Molecular Recognition of Actinohivin by a Small Helical Binder

A strand tryptophan, broad, flat and aromatic, is the most distinctive residue of the site considered here. It belongs to actinohivin, a Streptomyces lectin known for binding the mannose-rich glycans of the HIV envelope. The binder is a 71-residue helical miniprotein. Every structure and every binding effect described here is a model's prediction, not a laboratory finding.

Target, actinohivin: MHEQKGALVRFRDSGAVVGAALVGLAMVGAPASQAREQAAEDLVWLENVETGRCLDDSHGGGLRALECNQLSFQKWRNLSSDHGIVLQNKATGRCLDDSAAFKLRTYECNGGTTFQSWRPRIWDQGNEYLNAATGLCLDDSLGGGLRTLHCGGGNTHQQWRSFSEASGAAV
Starting binder: MDEAFRAFLASIPPDLLDALLAQGEEKALRVLSSSFNARDPDQRKEAIESYATSPEAARRFLDSIRRAMER

The predicted pose of the binder on its target:
């Protein structure tokens, strides 16, 4: 039986504002610790283009798409891995995960394995998120719910707008 | 539900909620109720605190409700 010790995955450091410009320091001249906290809180919410619903995880409800509500259960850290990006839920601390055996779920973050790595592709209305392990795309429909399906290219059920929590702007 | 849902509505800044209700009170309340009922207890607890202390979070939430009313 393998005991998997997840090494801390090196995440892309978005808080590289440590070189604090002196001009306007009240907002940006914070010490490196505040810059790291700001970078660690670079959160997005993901809204499906077709359904208008948001990616949501909670211990009581599990992973699903719900009406967008601006709560921590719909906020995700967008982190780098060797295989794409990792989406870690702010409320639960779990990572978006896909596999043939378990299907789409949230699961304990494991250092950016292919099962928890997603490759975004830009389309006209939003981003497609392809899972690095399964090759399937994140998909929501009112009839079928949230799941992964074969990537359809241009399929708005598989396009997601990603918005910065800090600014509310599409990112 | 009635008590919890009323507390939830009371947590939303009154001017923002009133603006939404003016666009179709019955439908707005149905969509708000559906959104509230889909939440587990922890989400309901967080919503009350969040919308009361963050007008921007409340505004973004109600914008999403308005879009859902159009669907």
């Amino acid at each position: 039986m393998h005991e998997q010790k997840g090494a801390l995955v090196r995440f892309r450091d978005s808080g590289a504002v440590v070189g604090a410009a002196l001009v306007g320091l009240a907002m940006v001249g914070a010490p490196a610790s505040q810059a790291r906290e700001q970078a660690a809180e670079d959160l997005v919410w993901l809204e499906n283009v077709e359904t208008g619903r948001c990616l949501d995880d909670s211990h009581g409800g599990g992973l699903r798409a719900l009406e967008c509500n601006q709560l921590s259960f719909q906020k995700w850290r967008n982190l780098s891995s060797d295989h794409g990006i990792v989406l870690q839920n702010k409320a639960t601390g779990r990572c978006l995960d896909d596999s043939a055996a378990f299907k789409l779920r949230t699961y304990e973050c494991n250092g950016g394995t292919t099962f928890q790595s997603w490759r975004p592709r830009i389309w006209d209305q939003g981003n497609e998120y392809l899972n690095a392990a399964t090759g399937l795309c994140l998909d929501d429909s009112l009839g079928g719910g949230l799941r992964t399906l074969h990537c359809g290219g241009g399929n708005t059920h598989q396009q997601w707008r990603s918005f910065s929590e800090a600014s509310g702007a599409a990112v | 539900m009635d008590e919890a849902f009323r507390a939830f509505l009371a947590s939303i800044p009154p001017d923002l909620l009133d603006a939404l209700l003016a666009q179709g009170e019955e439908k707005a309340l149905r969509v708000l109720s559906s959104s509230f009922n889909a939440r587990d207890p922890d989400q309901r607890k967080e919503a009350i605190e969040s919308y009361a202390t963050s007008p921007e979070a409340a505004r973004r939430f109600l914008d999403s409700i308005r879009r859902a009313m159009e669907r």

The tryptophan is Trp45. Around it the target's site mixes charge (Glu47, Asp56, Arg64, Glu67), polar loop residues (Ser58, Asn69, Gln70, Ser72) and nonpolar side chains (Leu66, Leu71, Phe73). The starting binder is modelled to meet it with helices 3, 4 and 5 and the loops beside them. Among its contacts, the binder's Tyr51 bonds to the backbone of Asn69 and packs against Leu71, while its Ser64 hydrogen-bonds to Glu67 and to the backbone of Cys68. This design is the first baseline.

Arg60His changes a helix 5 residue of the binder. Arg60 lies against the target's Trp45 and Gln70, and its side chain hydrogen-bonds to the backbone of Glu165. The mutant is predicted to diminish binding, and the baseline stands. The model gives no reliable placement for His60; histidine is shorter than arginine, so it may not span the same contacts.

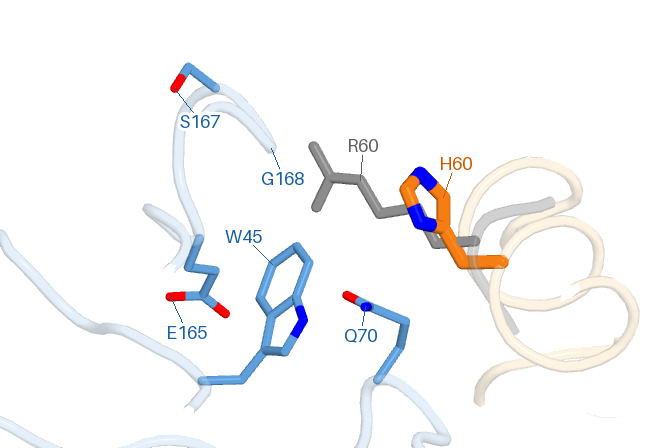
Arg60His, with the old side chain in gray, the new one in orange and target residues Trp45, Gln70, Glu165, Ser167 and Gly168 in blue. The close-ups each come from a single predicted structure, whose polar contacts are dashed; some don't hold up in repeat predictions, and the text doesn't count them.

Asp40Val/Asp42Met/Arg71Asn alters three binder positions. Asp40, in a loop, hydrogen-bonds to Ser58 and to the backbone of Gly60, against which it also packs. Asp42, in helix 4, only grazes Phe73. Arg71, near the chain's end, hydrogen-bonds to the backbone of Thr51 and forms a salt bridge with Glu67. The mutant is expected to be a much weaker binder, so the baseline is kept. Its pose is too uncertain to read new contacts. Valine's side chain cannot hydrogen-bond as aspartate's does, which may contribute, but the three effects cannot be separated.

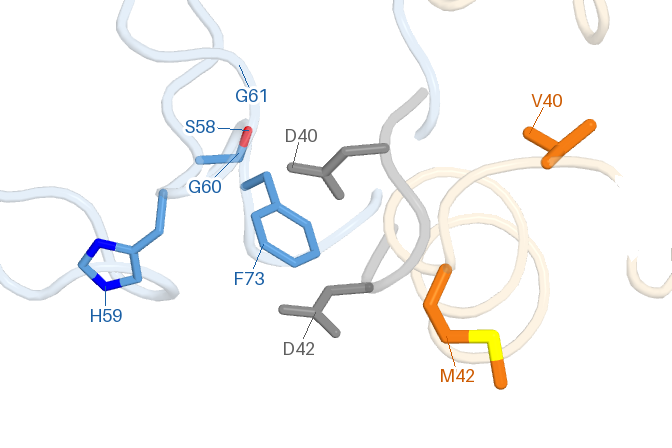
Asp40Val and Asp42Met laid onto the earlier design's pose, with target residues Ser58, His59, Gly60, Gly61 and Phe73.

Asp40Tyr/Glu46Phe/Arg60Gln returns to the loop aspartate and to Arg60, with the roles already described, and adds Glu46 in helix 4. Glu46 packs against Leu71 and Phe73 and hydrogen-bonds to both the side chain and the backbone of Ser72. Together the substitutions are predicted to diminish binding severely, and none is kept. No dependable pose emerges. Phenylalanine cannot replace glutamate's hydrogen bonds to Ser72, a plausible part of the loss, though the shares of the other two are unknown.

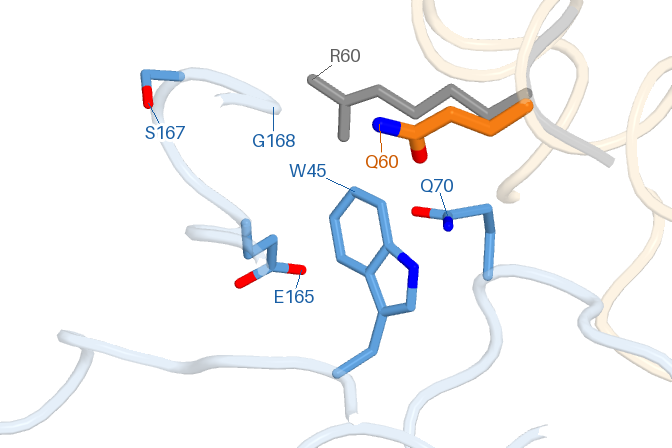
Arg60Gln laid onto the earlier design's pose, with target residues Trp45, Gln70, Glu165, Ser167 and Gly168.

Arg67Lys is a conservative substitution in helix 5, where the binder's Arg67 forms a salt bridge with the target's Glu47. The mutant is expected to be a weaker binder, and arginine stays in the baseline. Lys67 still makes the salt bridge, so the listed contacts do not explain the drop. Lysine's charged group is smaller and offers fewer hydrogen bonds, which may matter.

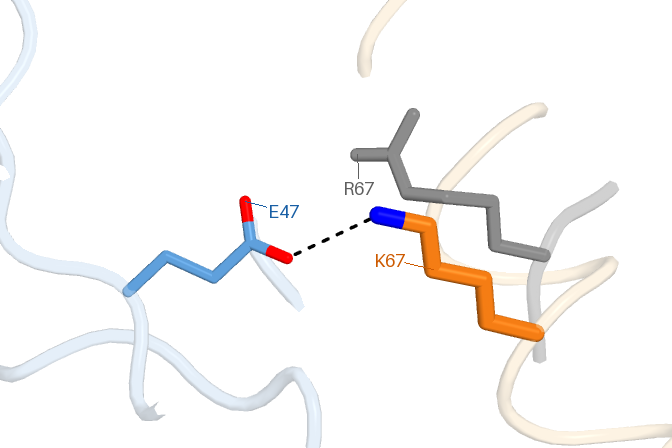
Arg67Lys, with target residue Glu47.

Glu46Leu/Ile65Pro/Ala68Val combines the Ser72-bonding glutamate with two helix 5 residues, Ile65 and Ala68, that each touch Glu67 only lightly. This mutant is predicted to diminish binding by a wide margin; the baseline is unchanged. The model cannot place the new side chains with confidence. Proline fits poorly within a helix and may disturb helix 5, but the loss cannot be assigned to any one substitution.

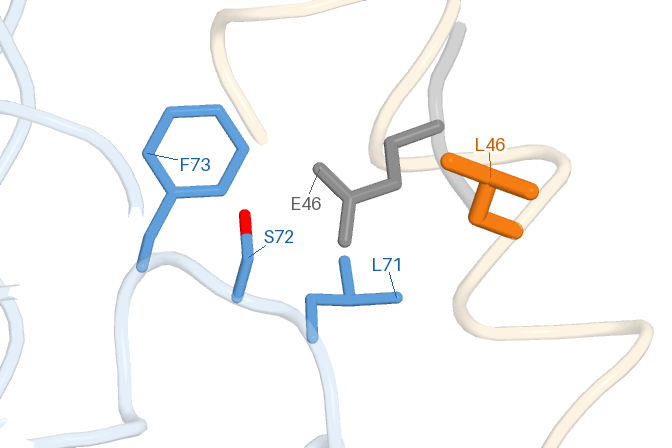
Glu46Leu laid onto the earlier design's pose, with target residues Leu71, Ser72 and Phe73.

Ile65Tyr tests one of those helix 5 positions alone, replacing the isoleucine that skims Glu67. The mutant is expected to be a far weaker binder and is set aside. Again the pose is unreliable. The slight original contact does not account for so large an effect; tyrosine's greater size may simply not be accommodated.

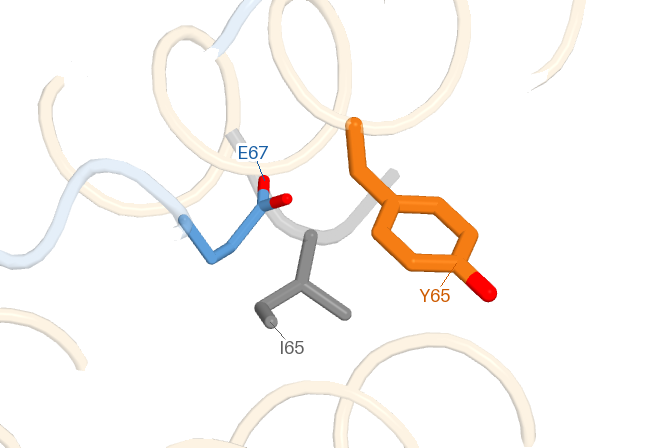
Ile65Tyr laid onto the earlier design's pose, with target residue Glu67.

Ser34Asp/Pro41Ala/Ala57Asn changes residues in helices 3, 4 and 5. Neither Ser34 nor Pro41 has a lasting contact with the target, and Ala57 only brushes Gln70. The mutant is predicted to boost binding, and all three substitutions enter the new baseline. Asn57 now packs against Gln70, while Asp34 and Ala41 remain without steady contacts. Asparagine's larger, polar side chain plausibly suits the polar Gln70, but the gain belongs to the set, since no substitution is tested alone.

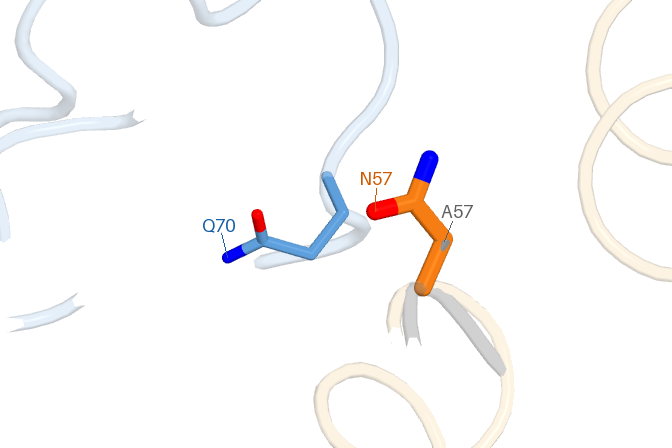
Ala57Asn, with the old binder laid onto the new pose and target residue Gln70.

Asp42Asn/Gln43Leu/Thr53Asn falls entirely in helix 4. Asp42 lightly touches Phe73; Gln43 hydrogen-bonds to Asp56 and Arg64 and packs against Ser58 and Phe73; Thr53 has no steady contact. Against the new baseline, this mutant is expected to be a much weaker binder, and it is not adopted. Its interface cannot be modelled confidently. Leucine cannot hydrogen-bond to Asp56 or Arg64 through its side chain, a likely contributor, although the other two changes may share the blame.

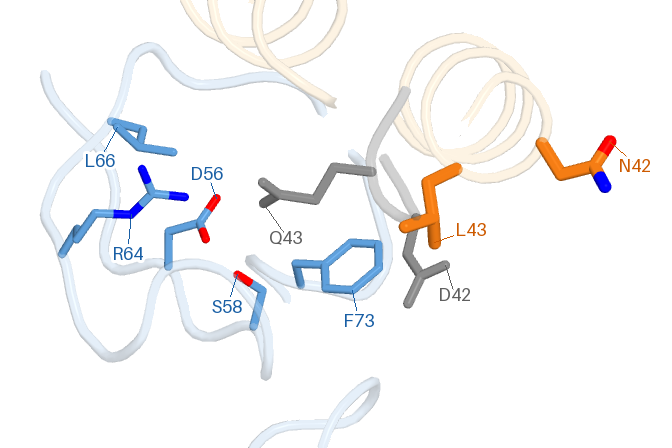
Gln43Leu and Asp42Asn laid onto the earlier design's pose, with target residues Asp56, Ser58, Arg64, Leu66 and Phe73.

Thr53Lys places a positive charge at that contact-free helix 4 position. The substitution is predicted to diminish binding, so threonine remains. Lys53 makes no steady contact either, leaving the result unexplained by contacts. Repulsion from the target's Arg10 and Arg12, which lie in this neighborhood, is one possibility.

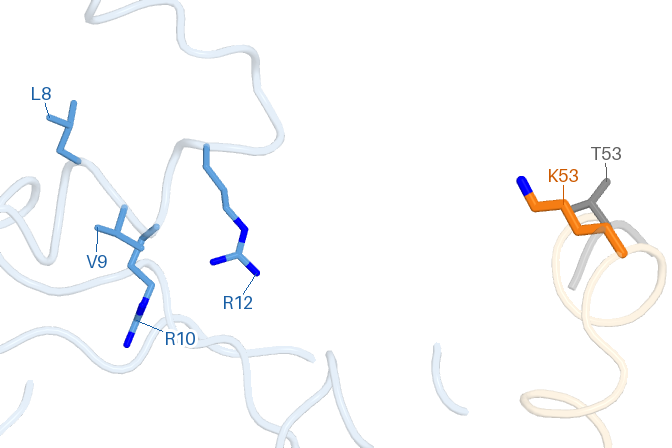
Thr53Lys, with target residues Leu8, Val9, Arg10 and Arg12.

Glu46Val/Glu3Ile/Ala10Gly joins the helix 4 glutamate, still bonded to Ser72 and packed against Leu71 and Phe73, with two helix 1 residues that do not steadily touch the target. The mutant is expected to bind far more weakly, and the baseline holds. No trustworthy pose is available. Valine's lack of a hydrogen-bonding side chain may be involved, but changes in helix 1 could also contribute.

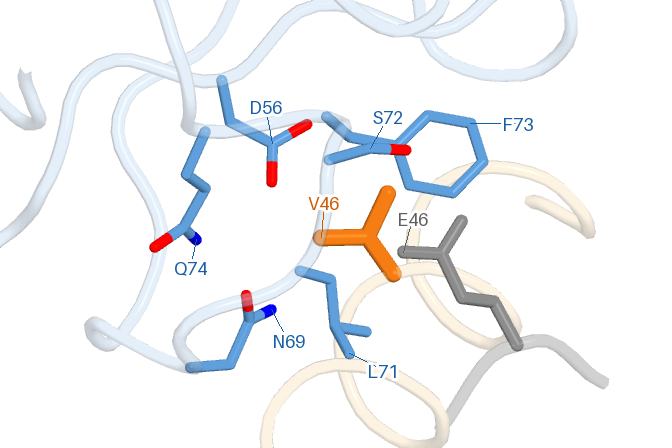
Glu46Val laid onto the earlier design's pose, with target residues Asp56, Asn69, Leu71, Ser72, Phe73 and Gln74.

Ala52Gly trims a helix 4 residue with no steady target contact. Predicted binding is essentially unchanged, and the substitution is not carried forward. Gly52 also makes no steady contact, while the neighboring Ala47 no longer packs against Leu71. That small contact seems to count for little here.

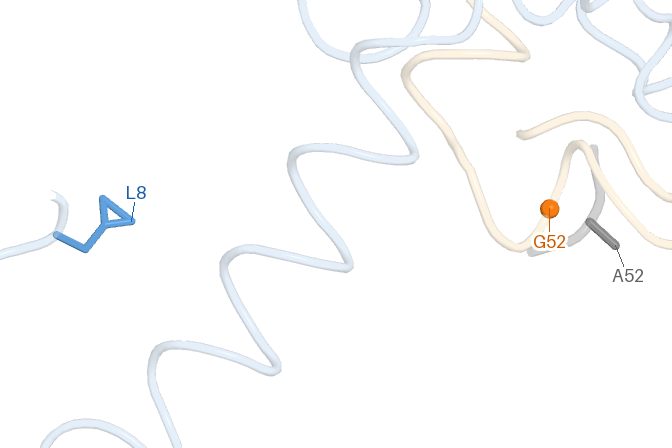
Ala52Gly, with target residue Leu8.

Glu46Tyr isolates the glutamate that packs against Leu71 and Phe73 and hydrogen-bonds to Ser72. This single substitution is predicted to diminish binding drastically, and glutamate is retained. Tyr46 packs against Phe73 but loses the contact with Leu71 and the hydrogen bonds to Ser72. Elsewhere, the binder's Asp40 gains a salt bridge with Arg64 but gives up its contacts with Gly60, and the backbone of Ala38 no longer hydrogen-bonds to Arg64. An aromatic partner for Phe73 apparently does not repay these losses.

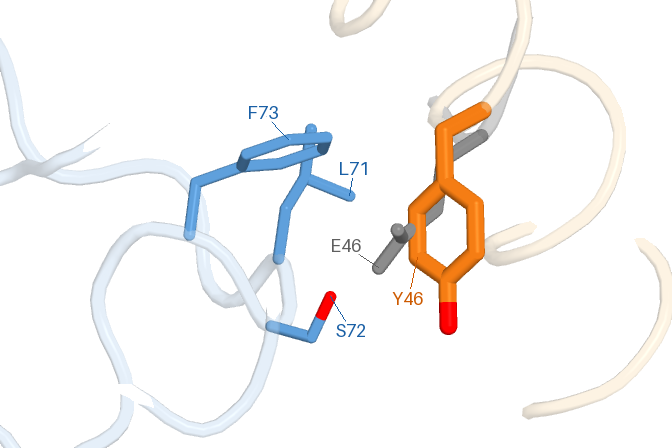
Glu46Tyr, with target residues Leu71, Ser72 and Phe73.

Asp40Glu/Glu46Ile/Arg71Lys revisits three contact positions: Asp40 at Ser58 and Gly60, Glu46 at Leu71, Ser72 and Phe73, and Arg71 in its salt bridge with Glu67. The mutant is expected to be a far weaker binder, so the baseline survives intact. The new contacts cannot be read with confidence. Charge is preserved at positions 40 and 71 but not at 46, where isoleucine also cannot hydrogen-bond to Ser72; that may weigh heavily, though the combination leaves it unproven.

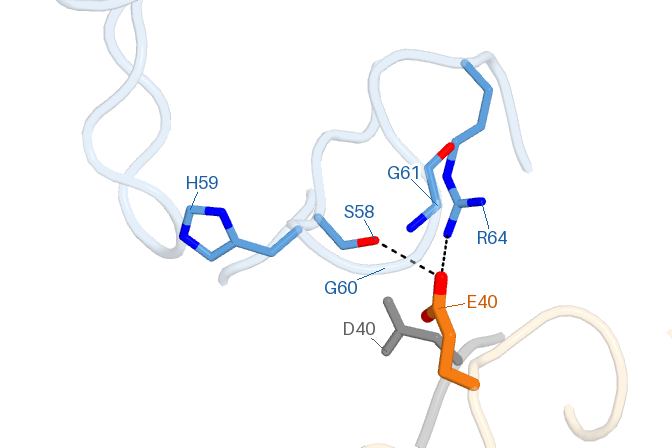
Asp40Glu, with target residues Ser58, His59, Gly60, Gly61 and Arg64.

Ala52Trp puts a very large side chain where the helix 4 alanine has no steady contact. The mutant is predicted to diminish binding strongly and is not retained. The model finds no secure pose. Tryptophan's bulk is the likely problem, since removing alanine's small side chain leaves the prediction nearly level.

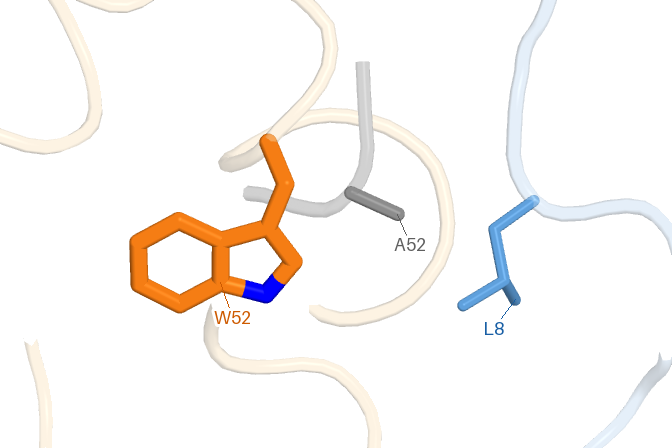
Ala52Trp laid onto the earlier design's pose, with target residue Leu8.

Arg39Leu replaces a charged loop residue of the binder that packs against Asn69. The substitution is predicted to boost binding greatly, and Leu39 joins the baseline. Its contacts are modest, only light touches on Leu66 and Asn69, so they do not fully explain the size of the gain. A nonpolar side chain may simply suit the vicinity of Leu66 better than a charged one.

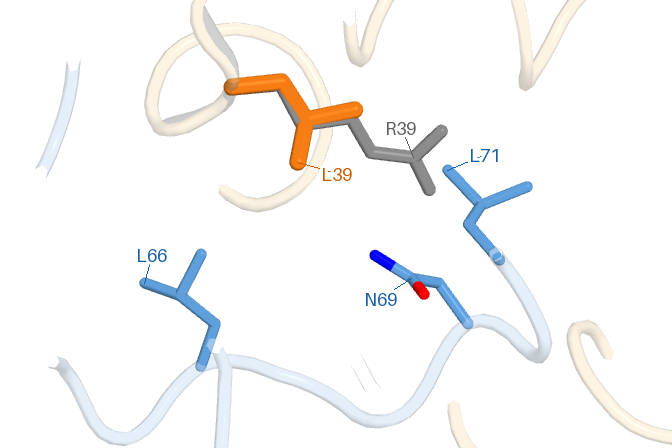
Arg39Leu, with target residues Leu66, Asn69 and Leu71.

Pro55Ala alters a helix 5 residue without a steady target contact. The mutant is expected to bind about as well as the baseline, which keeps its proline. Ala55 makes no steady contact, and Ser35 ceases to pack against Glu67. The contact change has no clear predicted consequence.

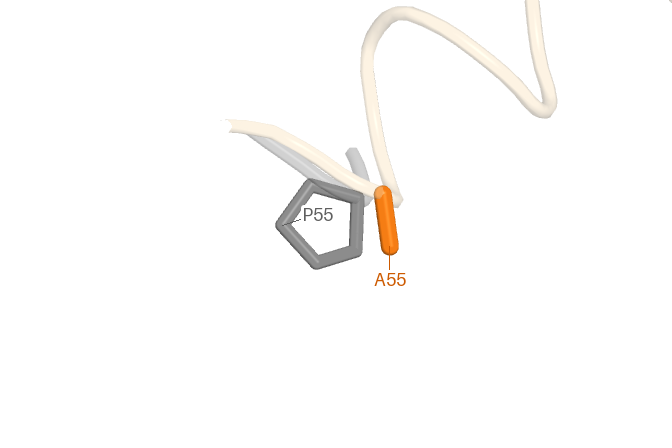
Pro55Ala, with no target residue close enough to be drawn.

Ala38Pro affects helix 3, where the backbone of Ala38 hydrogen-bonds to Arg64. Predicted binding stays level, and alanine is kept. Pro38 preserves that backbone bond and adds packing against Leu66, while Arg71 gains packing against Gly52. These extra contacts bring no evident advantage.

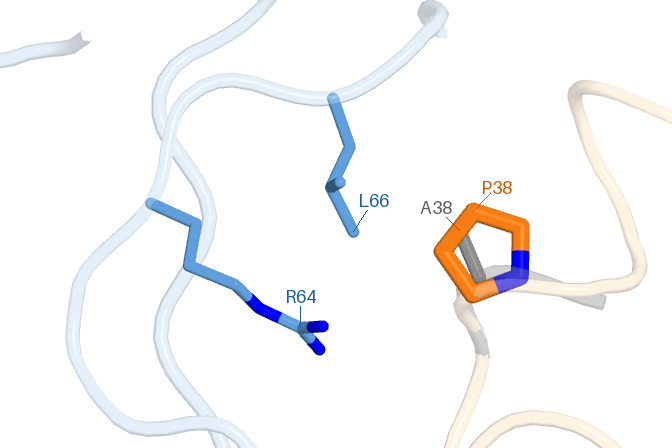
Ala38Pro, with target residues Arg64 and Leu66.

The best design overall is therefore the baseline carrying Ser34Asp, Arg39Leu, Pro41Ala and Ala57Asn. It is predicted to bind far more strongly than the starting binder, with a confidently modelled interface.

Final binder: MDEAFRAFLASIPPDLLDALLAQGEEKALRVLSDSFNALDADQRKEAIESYATSPENARRFLDSIRRAMER

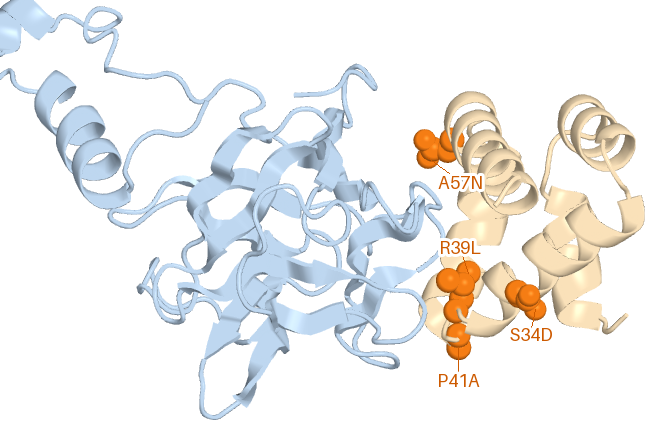
The whole final complex, with the target in pale blue, the binder in pale orange and the side chains that differ from the start as orange spheres.

What this target appears to want is a polar, well-matched helix 4. The predictions most consistently favor glutamate at binder position 46, facing Leu71, Ser72 and Phe73: every aromatic or aliphatic replacement tried there accompanies a large loss, and tyrosine does so alone. Gln43 suits Asp56 and Arg64, and Asp40 suits Ser58 and Gly60, though both are tested only in combinations. In helix 5, a long, positively charged arginine is favored at position 60, beside Trp45. Arginine is also preferred over lysine at 67, although its salt bridge with Glu47 is not among the final design's steady contacts. Arg71 offers a charge to Glu67, and Asn57 a polar surface to Gln70, again without isolated tests. Near Leu66 and Asn69, the predictions favor leucine over arginine at position 39. They advise against tyrosine at 65, tryptophan at 52 and lysine at 53, and they suggest that extra contacts alone, as with proline at 38, need not improve binding.